# Fitting an antibody to a polar site on a Lar-like protein

A surface rich in charges, serines and glycines is awkward to bind: it offers little hydrophobic area, and every polar group taken out of water needs a new partner. That was the problem posed by this helix-and-loop site on a Lar-like restriction alleviation protein.

Target sequence: MPKPKLRKAGRELVEKYGSLSAAPDEALAAVTKRCNGPCRKRKPLSEFHRYSGRSVDGFRAVCKQCRREAERERQRVKRKPAQEETE

Starting antibody Fv: VH: QVQLQQPGAELVKPGASVKVSCKASGYTLDDYIMYWVKQRPGQGLEWIGRIIPVYDIINYNQKFKGKATLTVDKSSSTAYMQLSSLTSEDSAVYYCAISRFVGPNIMNYWGQGTSVTVSS VL: DIVMTQSQKFMSTSVGDRVSVTCKASQNIGSYLAWYQQKPGQSPKALIYSASTRYSGVPDRFTGSGSGTDFTLTISNVQSEDLAEYFCQQYYEPPRTFGAGTKLELK

The predicted pose of the binder on its target:
């Protein structure tokens, strides 16, 4: 996995806590990343769910808001019955 | 499974240097933080420092600056601690330990320790 | 540097008893505290992190408590295999300092 670039705020947290994922939630507001979801906005790390296992920053790539919208859409599609088409 | 291999013992002369190895089995060092800890017989544990390979960040306990030098060789998955200008106060067991880089950074895997003996 | 004080170097107890090992930080470290057990001739083993969270495989009789500056490791129903030295460690900021240790002795 390629390592993410650290801006000054991120490097300071890594030097103190060992990793961004080890930092307390209140310290994460100073660090931002771009959401890979539909919004494409740069958001504080507090707007991303923590994620263990595969990420070098310890957070999901898609922000909480985009993930909530995707879940609403899956639930809407799941509830709609299949409709028979007419010729 | 994570395993850390250290040499069991190093016998060295005062004034010399020693380089203690810590080989990690089968893992990319970029996924871990490597730590070194000193323990003299009958005494507590002293945190020497850590290396965060993914960012090439090293943090030393100020007490060990100038005494210890931490490096990694990513191609061999091996961390090193060099101790310089050895005196009898450096005779101790030295542990390497790791934590996963993502998640709580506690030392949850430890090597078995290297006993460094400094004698004339 | 943050100084971690374990005021008791030795504690004597009996099998089945309840014992509490204390640890005091020289400044507020929140819950960034770990406890380690070291049995004679072995490497340290992590017991507790985040002040109160047991590491996987650690028996329920080990309980961590406290926050800020005052922390306690409690061992209920002490067993003979609990003969060991116990260290607290802060990981709030480098250097990640340890307490001097508390040796638990069984009578």
């Amino acid at each position: 996995m390629p390592k993410p670039k650290l801006r000054k705020a991120g490097r300071e947290l890594v030097e103190k806590y060992g990793s961004l994922s080890a930092a307390p939630d209140e310290a994460l507001a100073a660090v931002t990343k771009r959401c890979n979801g539909p919004c494409r906005k740069r958001k504080p790390l507090s707007e991303f769910h923590r994620y263990s296992g595969r990420s070098v920053d310890g957070f999901r790539a898609v922000c909480k808001q985009c993930r909530r919208e995707a879940e609403r859409e899956r639930q809407r599609v799941k509830r709609k019955p299949a409709q028979e088409e007419t010729e | 499974q994570v395993q850390l291999q250290q040499p069991g013992a190093e016998l060295v002369k005062p004034g010399a240097s020693v380089k203690v190895s810590c080989k990690a089995s089968g893992y990319t060092l970029d996924d871990y933080i490597m730590y070194w800890v000193k323990q003299r017989p009958g005494q507590g544990l002293e945190w020497i420092g850590r290396i965060i390979p993914v960012y090439d960040i090293i943090n030393y306990n100020q007490k060990f600056k100038g005494k210890a030098t931490l490096t990694v060789d990513k191609s061999s998955s091996t961390a090193y601690m060099q101790l310089s200008s050895l005196t009898s106060e450096d005779s101790a067991v030295y542990y390497c330990a790791i934590s996963r880089f993502v998640g709580p950074n506690i030392m949850n895997y430890w090597g078995q320790g290297t006993s460094v003996t400094v004698s004339s | 540097d943050i100084v971690m004080t374990q005021s008791q170097k030795f504690m004597s107890t009996s099998v089945g008893d309840r014992v509490s090992v204390t640890c005091k930080a020289s400044q507020n470290i929140g819950s960034y505290l770990a406890w380690y057990q070291q049995k004679p001739g072995q490497s340290p083993k992590a017991l507790i992190y985040s002040a109160s969270t047991r590491y996987s495989g650690v028996p329920d009789r080990f309980t961590g408590s406290g926050s800020g500056t005052d922390f306690t490791l409690t061992i209920s129903n002490v067993q003979s295999e609990d003969l060991a030295e116990y260290f607290c460690q802060q990981y709030y900021e480098p250097p990640r300092t340890f307490g001097a240790g508390t040796k638990l002795e069984l009578k």

All structures and outcomes here came from computation, and no affinity was measured. Numbering is sequential along each chain, and residues without a heavy-chain or light-chain label are the target's. Each mutant was built on the baseline, meaning the best design up to that point.

## 1. Heavy-chain V54Y + V102N

Heavy-chain Val54, in CDR-H2, grazed Lys3, while heavy-chain Val102, in CDR-H3, packed against Gly58. With V54Y + V102N, predicted binding held steady, so the baseline stayed.

The tyrosine lay against Lys3 and Pro4 and made a backbone hydrogen bond to Lys3. The asparagine only brushed its neighbors, and heavy-chain Gly103 lost its bond to Ser21. Gains and losses may have cancelled.

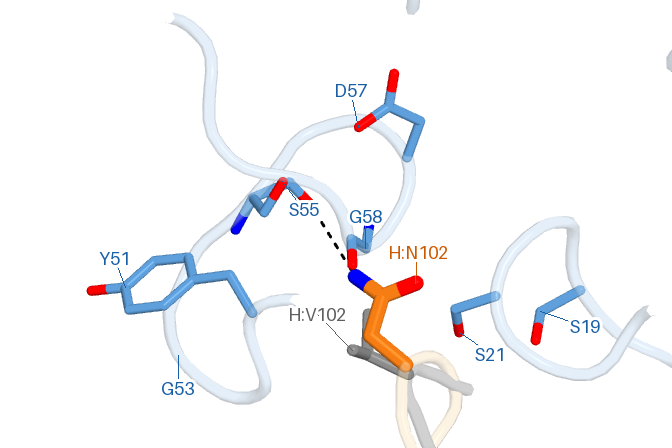
Heavy-chain V102N near target Ser19, Ser21 and Gly58, with the old side chain gray, the new one orange and target residues blue. Here and below, any dashes link polar atoms that lie close in one sampled model; the text follows the consensus of the predictions, so the two can differ.

## 2. Heavy-chain I52L + V54N

Heavy-chain Ile52 rested on Gly18, and heavy-chain Val54 skimmed Lys3. Carrying I52L + V54N, the antibody formed a weaker predicted interaction than the baseline.

No reliable pose emerged, so contacts could not explain the decline.

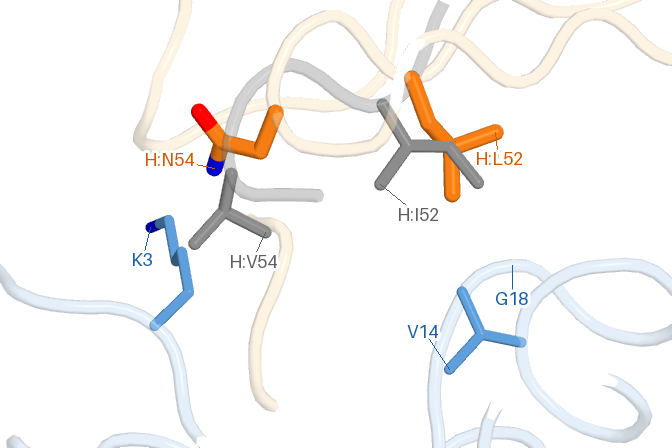
Heavy-chain I52L + V54N with target Lys3, Val14 and Gly18.

## 3. Heavy-chain V54W + I57W

Heavy-chain Val54 hardly reached Lys3, whereas heavy-chain Ile57 lay against Arg11, Val14 and Glu15 on a helix. Modelled binding strength for V54W + I57W seemed lower than the baseline's.

The pose was again uncertain. Two tryptophans may simply have overcrowded CDR-H2.

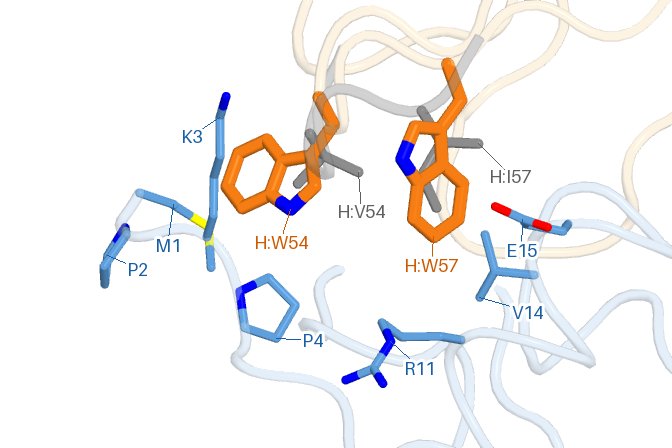
Heavy-chain V54W + I57W with target Lys3, Pro4, Arg11, Val14 and Glu15.

## 4. Heavy-chain V54Q + R100A

Heavy-chain Val54 sat just within reach of Lys3, and heavy-chain Arg100 had no persistent target contact. The affinity prediction for V54Q + R100A showed no real departure from the baseline, which was retained.

Glutamine also just grazed Lys3, and alanine found no partner, suggesting that both positions were peripheral.

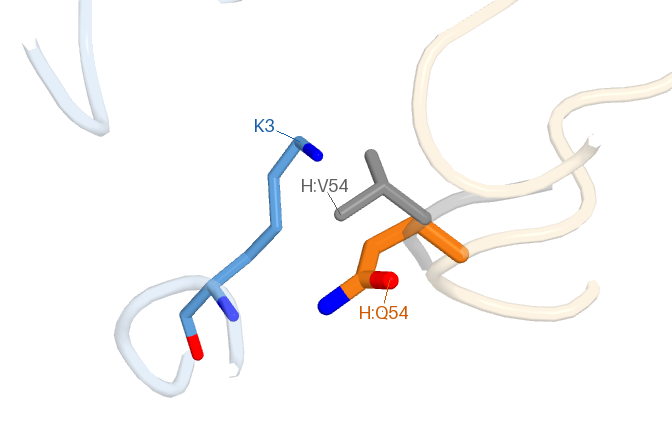
Heavy-chain V54Q beside target Lys3.

## 5. Heavy-chain I52T + light-chain Y32R

Heavy-chain Ile52 covered Gly18. Light-chain Tyr32, in CDR-L1, packed against Tyr17 and hydrogen-bonded to the Ala22 backbone. The predicted effect of I52T + Y32R on binding was an improvement, making this the new baseline.

Threonine packed against Val14 and bonded to the Gly18 backbone. The new arginine bonded to the Ala22 and Ala23 backbone and lay on Pro24, despite approaching the target's positive Arg50. Heavy-chain Arg50 gained packing on Tyr17 and Gly18, while heavy-chain Asp56 lost its Lys3 salt bridge. Satisfying exposed backbone probably helped, though neither mutation was tested alone.

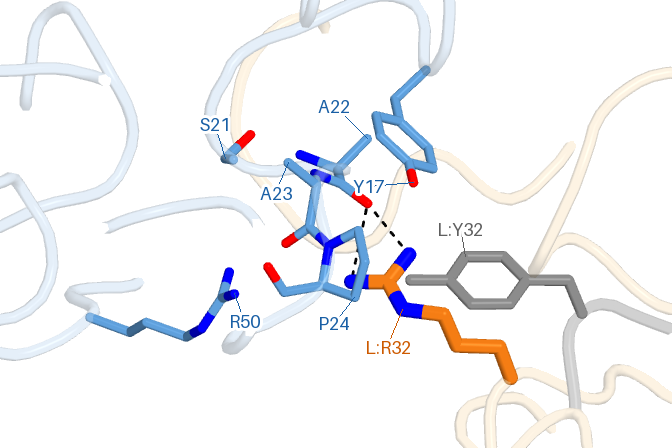
Light-chain Y32R with target Tyr17, Ala22, Ala23, Pro24 and Arg50.

## 6. Heavy-chain V54W + light-chain R32L

Heavy-chain Val54 now packed and backbone-bonded with Lys3, and light-chain Arg32 held Ala22 through Pro24. Introducing V54W + R32L gave looser predicted binding.

Tryptophan spread over Pro2, Lys3 and Pro4, but leucine made no lasting contact and the pose shifted. Extra packing at the edge apparently could not replace the arginine's hydrogen bonds.

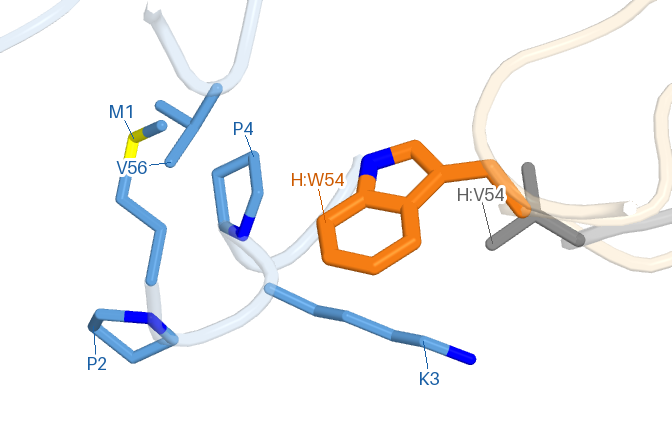
Heavy-chain V54W with target Pro2, Lys3 and Pro4.

## 7. Heavy-chain T52S + S99Q

Heavy-chain Thr52 touched Val14 and bonded to Gly18, while heavy-chain Ser99 had no steady partner. Carrying T52S + S99Q, the antibody formed a stronger computed interaction, and both mutations entered the baseline.

Serine kept the Gly18 bond but lost Val14, and glutamine merely brushed Ala22. Heavy-chain Asp31 gained a salt bridge to Lys3, while heavy-chain Tyr55 lost packing. These mixed changes did not clearly explain the gain.

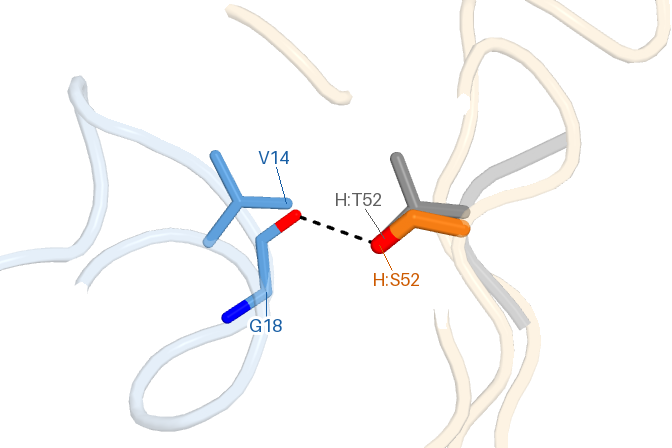
Heavy-chain T52S with target Val14 and Gly18.

## 8. Heavy-chain N59V + V102W

Heavy-chain Asn59 hydrogen-bonded to the Glu15 backbone, and heavy-chain Val102 rested on Asp57. Predicted binding strength for N59V + V102W seemed lower than the baseline's.

The new valine could only pack against Glu15. Tryptophan reached Ser52, Gly53 and Arg54, but heavy-chain Arg50 lost its hold on Lys16 and Tyr17. Trading central contacts for outlying ones was the likely cost.

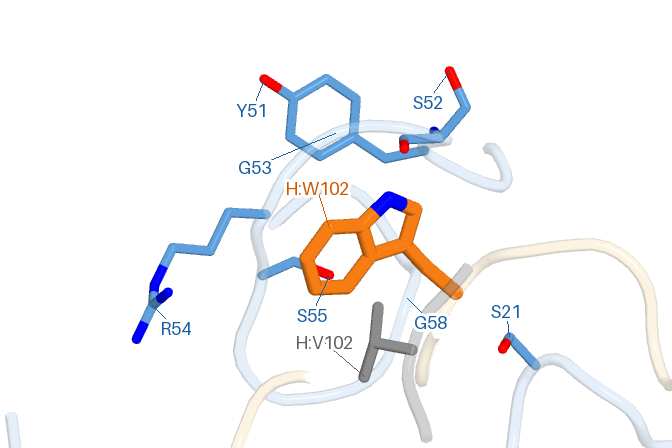
Heavy-chain V102W with target Ser52, Gly53 and Arg54.

## 9. Heavy-chain V102W + light-chain Y91V

Heavy-chain Val102 contacted Asp57, while light-chain Tyr91 had no consistent target contact. The affinity prediction for V102W + Y91V was a steep decline from the baseline.

Tryptophan settled on Ser55, the new valine stayed unengaged, and hydrogen bonds to Gly18, Ala22 and Glu26 disappeared. The removed tyrosine may have supported the binding loops from within.

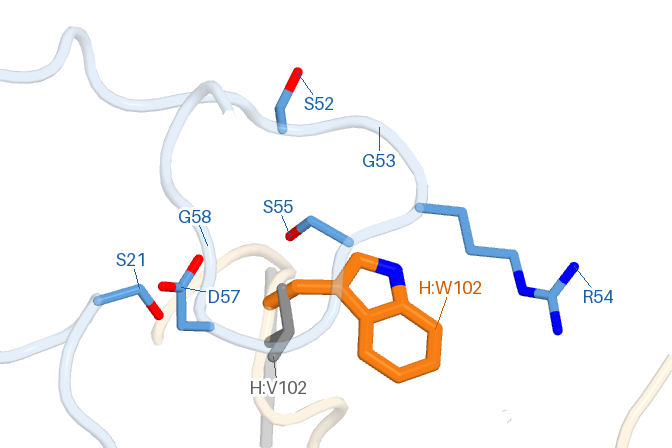
Heavy-chain V102W near target Ser55, Asp57 and Gly58.

## 10. Heavy-chain V54I + V102W

Heavy-chain Val54 packed against Lys3, and heavy-chain Val102 against Asp57. The modelled effect of V54I + V102W on binding was a reduction.

Isoleucine moved to Pro4, and tryptophan bonded to the Ser52 and Gly53 backbone, but light-chain Tyr92 lost its Glu26 bond. V102W had now fared worse with three different partners, suggesting that its bulk was unwelcome despite the added contacts.

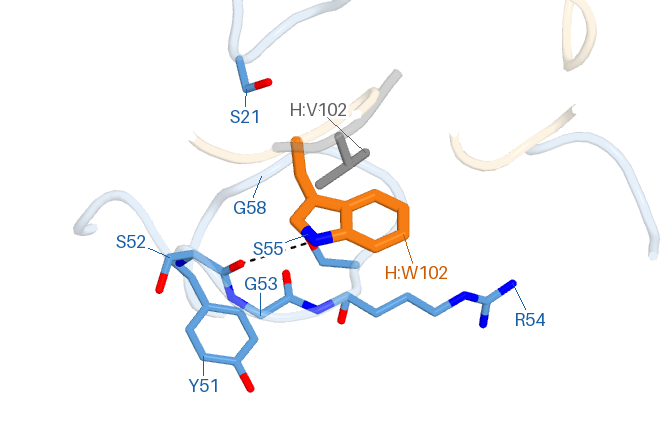
Heavy-chain V102W beside target Ser52, Gly53 and Arg54.

## 11. Heavy-chain D31Y + N105G

Heavy-chain Asp31 formed a salt bridge with Lys3, and heavy-chain Asn105 packed against Ala22 and bonded to its backbone. Introducing D31Y + N105G gave much looser predicted binding.

Tyrosine lay on Met1, glycine scarcely reached Ala22, and the pose shifted, breaking bonds to Lys16 and Gly18. Removing two polar anchors, while making CDR-H3 more flexible, plausibly unseated the antibody.

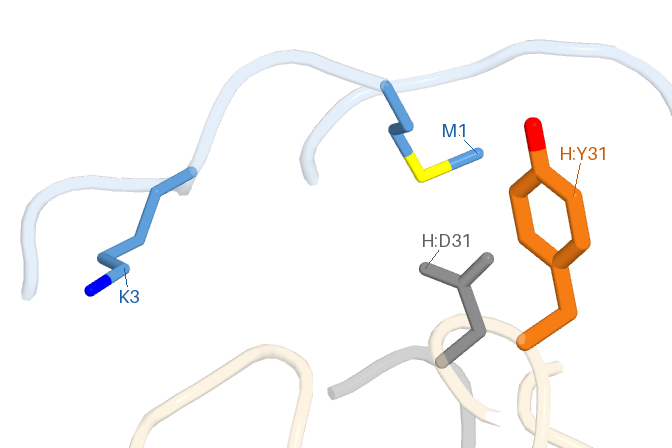
Heavy-chain D31Y with target Met1 and Lys3.

## 12. Light-chain R32L + Y92V

Light-chain Arg32 bonded to Ala22 and packed against Pro24, while light-chain Tyr92 packed and bonded with Glu26. Carrying R32L + Y92V, the antibody formed a far weaker predicted interaction than the baseline.

Both replacements only grazed the target, and the pose moved. Neither side chain can donate a hydrogen bond, which probably cost the light chain its grip.

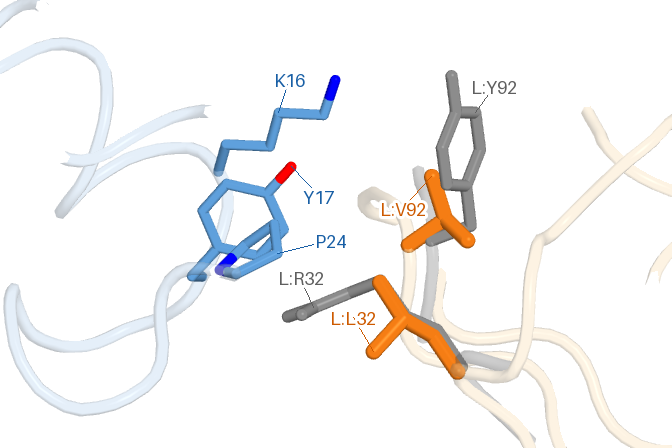
Light-chain R32L + Y92V near target Lys16, Tyr17 and Pro24, with the old binder overlaid on the new pose.

## 13. Heavy-chain Y35I + G103R

Heavy-chain Tyr35 brushed Tyr17, and heavy-chain Gly103 made a backbone hydrogen bond to Ser21. Computed binding strength for Y35I + G103R seemed far lower than the baseline's.

Isoleucine had no stable contact. The new arginine formed a salt bridge with Asp25 but pressed against the target's like-charged Arg50, and the pose shifted. Repulsion, or a loop shape that needed glycine, may have outweighed the bridge.

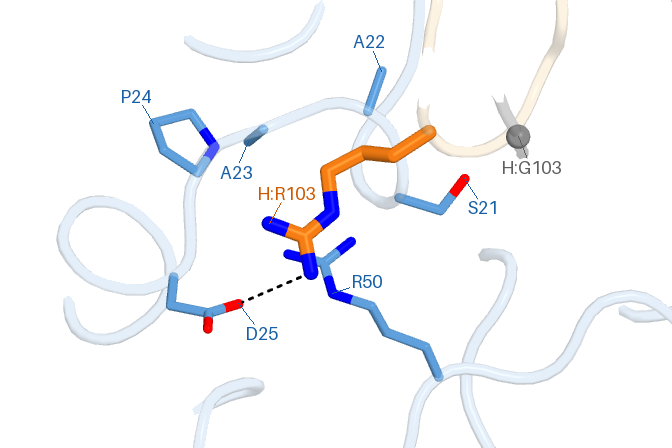
Heavy-chain G103R near target Ser21, Ala22, Asp25 and Arg50, with the old binder overlaid on the new pose.

## 14. Heavy-chain I33V + R50T

Heavy-chain Ile33 packed against Gly18. Heavy-chain Arg50 bonded to the Glu15 and Lys16 backbone and lay over Tyr17 and Gly18. The affinity prediction for I33V + R50T was a large decline from the baseline.

No dependable pose was found. Shortening both side chains presumably emptied the center of the interface, where arginine's long reach suited the carbonyls at the helix end.

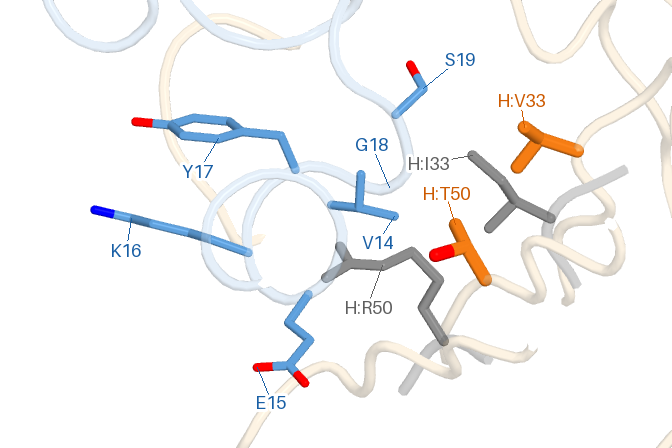
Heavy-chain I33V + R50T with target Glu15, Lys16, Tyr17 and Gly18.

## 15. Heavy-chain F101L + V102N

Heavy-chain Phe101 packed against Lys3 and Ser19 and made a backbone bond to Ser19, while heavy-chain Val102 touched Asp57. The predicted effect of F101L + V102N on binding was neutral, leaving the baseline unchanged.

Leucine kept Ser19 and added a backbone bond to Ser21. Asparagine bonded to Ser21, Ser55 and Gly58, but several Lys3 contacts vanished. The new bonds may only have repaid those losses and the cost of shedding water.

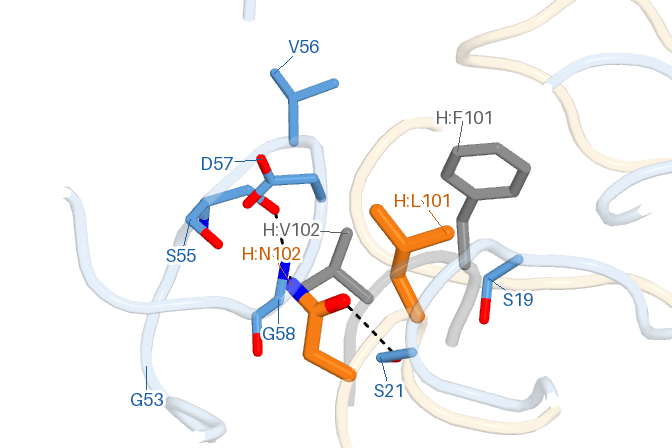
Heavy-chain F101L + V102N with target Ser19, Ser21, Ser55 and Gly58.

## 16. Heavy-chain V54M + I57W

Heavy-chain Val54 lay on Lys3, and heavy-chain Ile57 on Arg11, Val14 and Glu15. Introducing V54M + I57W gave much looser modelled binding.

Methionine packed against Pro4, and tryptophan added Leu6 to the helix contacts. However, heavy-chain Ser52 lost its Gly18 bond and heavy-chain Asp31 its salt bridge. The large ring may have pried CDR-H2 out of position, consistent with the earlier I57W mutant.

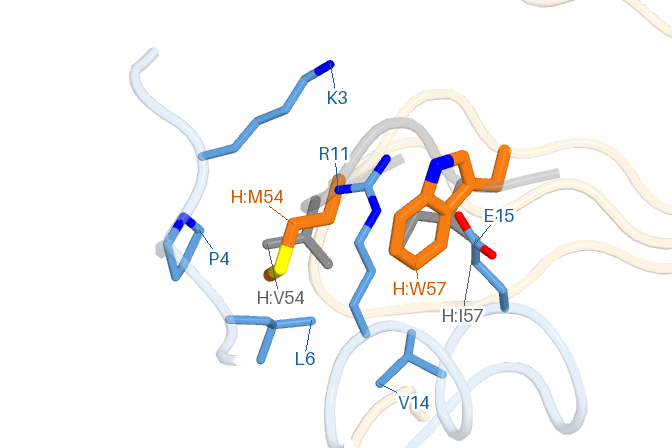
Heavy-chain V54M + I57W with target Pro4, Leu6, Arg11, Val14 and Glu15.

## 17. Heavy-chain S52T + F101L

Heavy-chain Ser52 bonded to the Gly18 backbone, and heavy-chain Phe101 contacted Lys3 and Ser19. Carrying S52T + F101L, the antibody formed a stronger predicted interaction than the baseline, and both mutations were kept.

Threonine preserved the Gly18 bond and regained Val14, while leucine retained Ser19. Heavy-chain Tyr55 also recovered Val14, and light-chain Arg32 no longer crowded the target's Arg50. Better packing and less repulsion probably outweighed losing the Lys3 salt bridge, though the two mutations' shares remained unresolved.

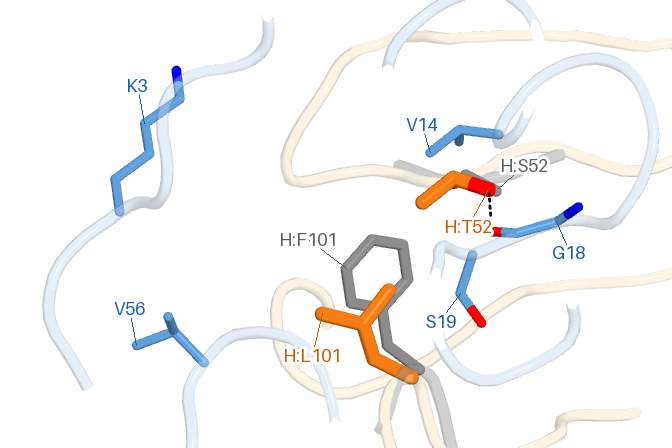
Heavy-chain S52T + F101L with target Lys3, Val14, Gly18 and Ser19.

## What the target wanted from a binder

Mutant 17 was the best overall, carrying heavy-chain I52T + S99Q + F101L and light-chain Y32R. Its predicted binding was far better than the starting antibody's, with moderate confidence in the modelled interface.

Final sequences: VH: QVQLQQPGAELVKPGASVKVSCKASGYTLDDYIMYWVKQRPGQGLEWIGRITPVYDIINYNQKFKGKATLTVDKSSSTAYMQLSSLTSEDSAVYYCAIQRLVGPNIMNYWGQGTSVTVSS VL: DIVMTQSQKFMSTSVGDRVSVTCKASQNIGSRLAWYQQKPGQSPKALIYSASTRYSGVPDRFTGSGSGTDFTLTISNVQSEDLAEYFCQQYYEPPRTFGAGTKLELK

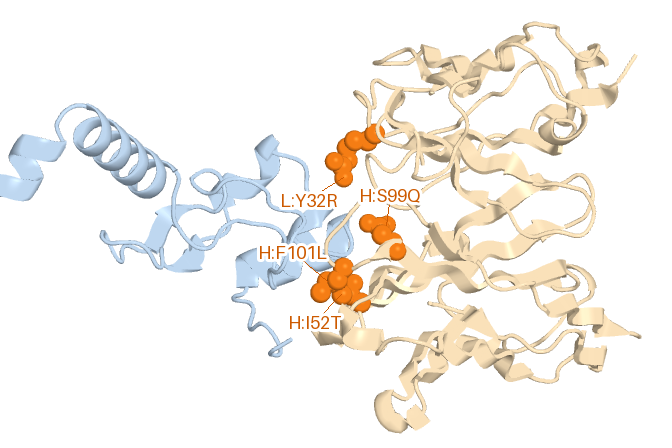
The final complex, with the target pale blue, the binder pale orange and side chains that differ from the start shown as orange spheres.

Above all, the predictions favored hydrogen bonds to the target's backbone between Glu15 and Ala22. Heavy-chain Arg50 and Asn59 served the helix end, a small hydroxyl side chain at heavy-chain 52 met Gly18, and heavy-chain Asn105 and light-chain Arg32 held Ala22. Heavy-chain 101 bonded to Ser19 through its backbone, with either phenylalanine or leucine.

Around those bonds, the models favored modest packing: heavy-chain Ile33 on Gly18, heavy-chain Tyr55 on Pro4, Leu6 and Val14, heavy-chain Ile57 along the helix, and a compact residue at heavy-chain 102. Heavy-chain 54 tolerated tyrosine or glutamine, and a salt bridge to Lys3 appeared dispensable.

With the caveat that mutations always came in pairs, the predictions argued against tryptophan at heavy-chain 57 or 102, arginine in place of heavy-chain Gly103, and replacing the polar anchors with side chains too short or too hydrophobic to keep their bonds.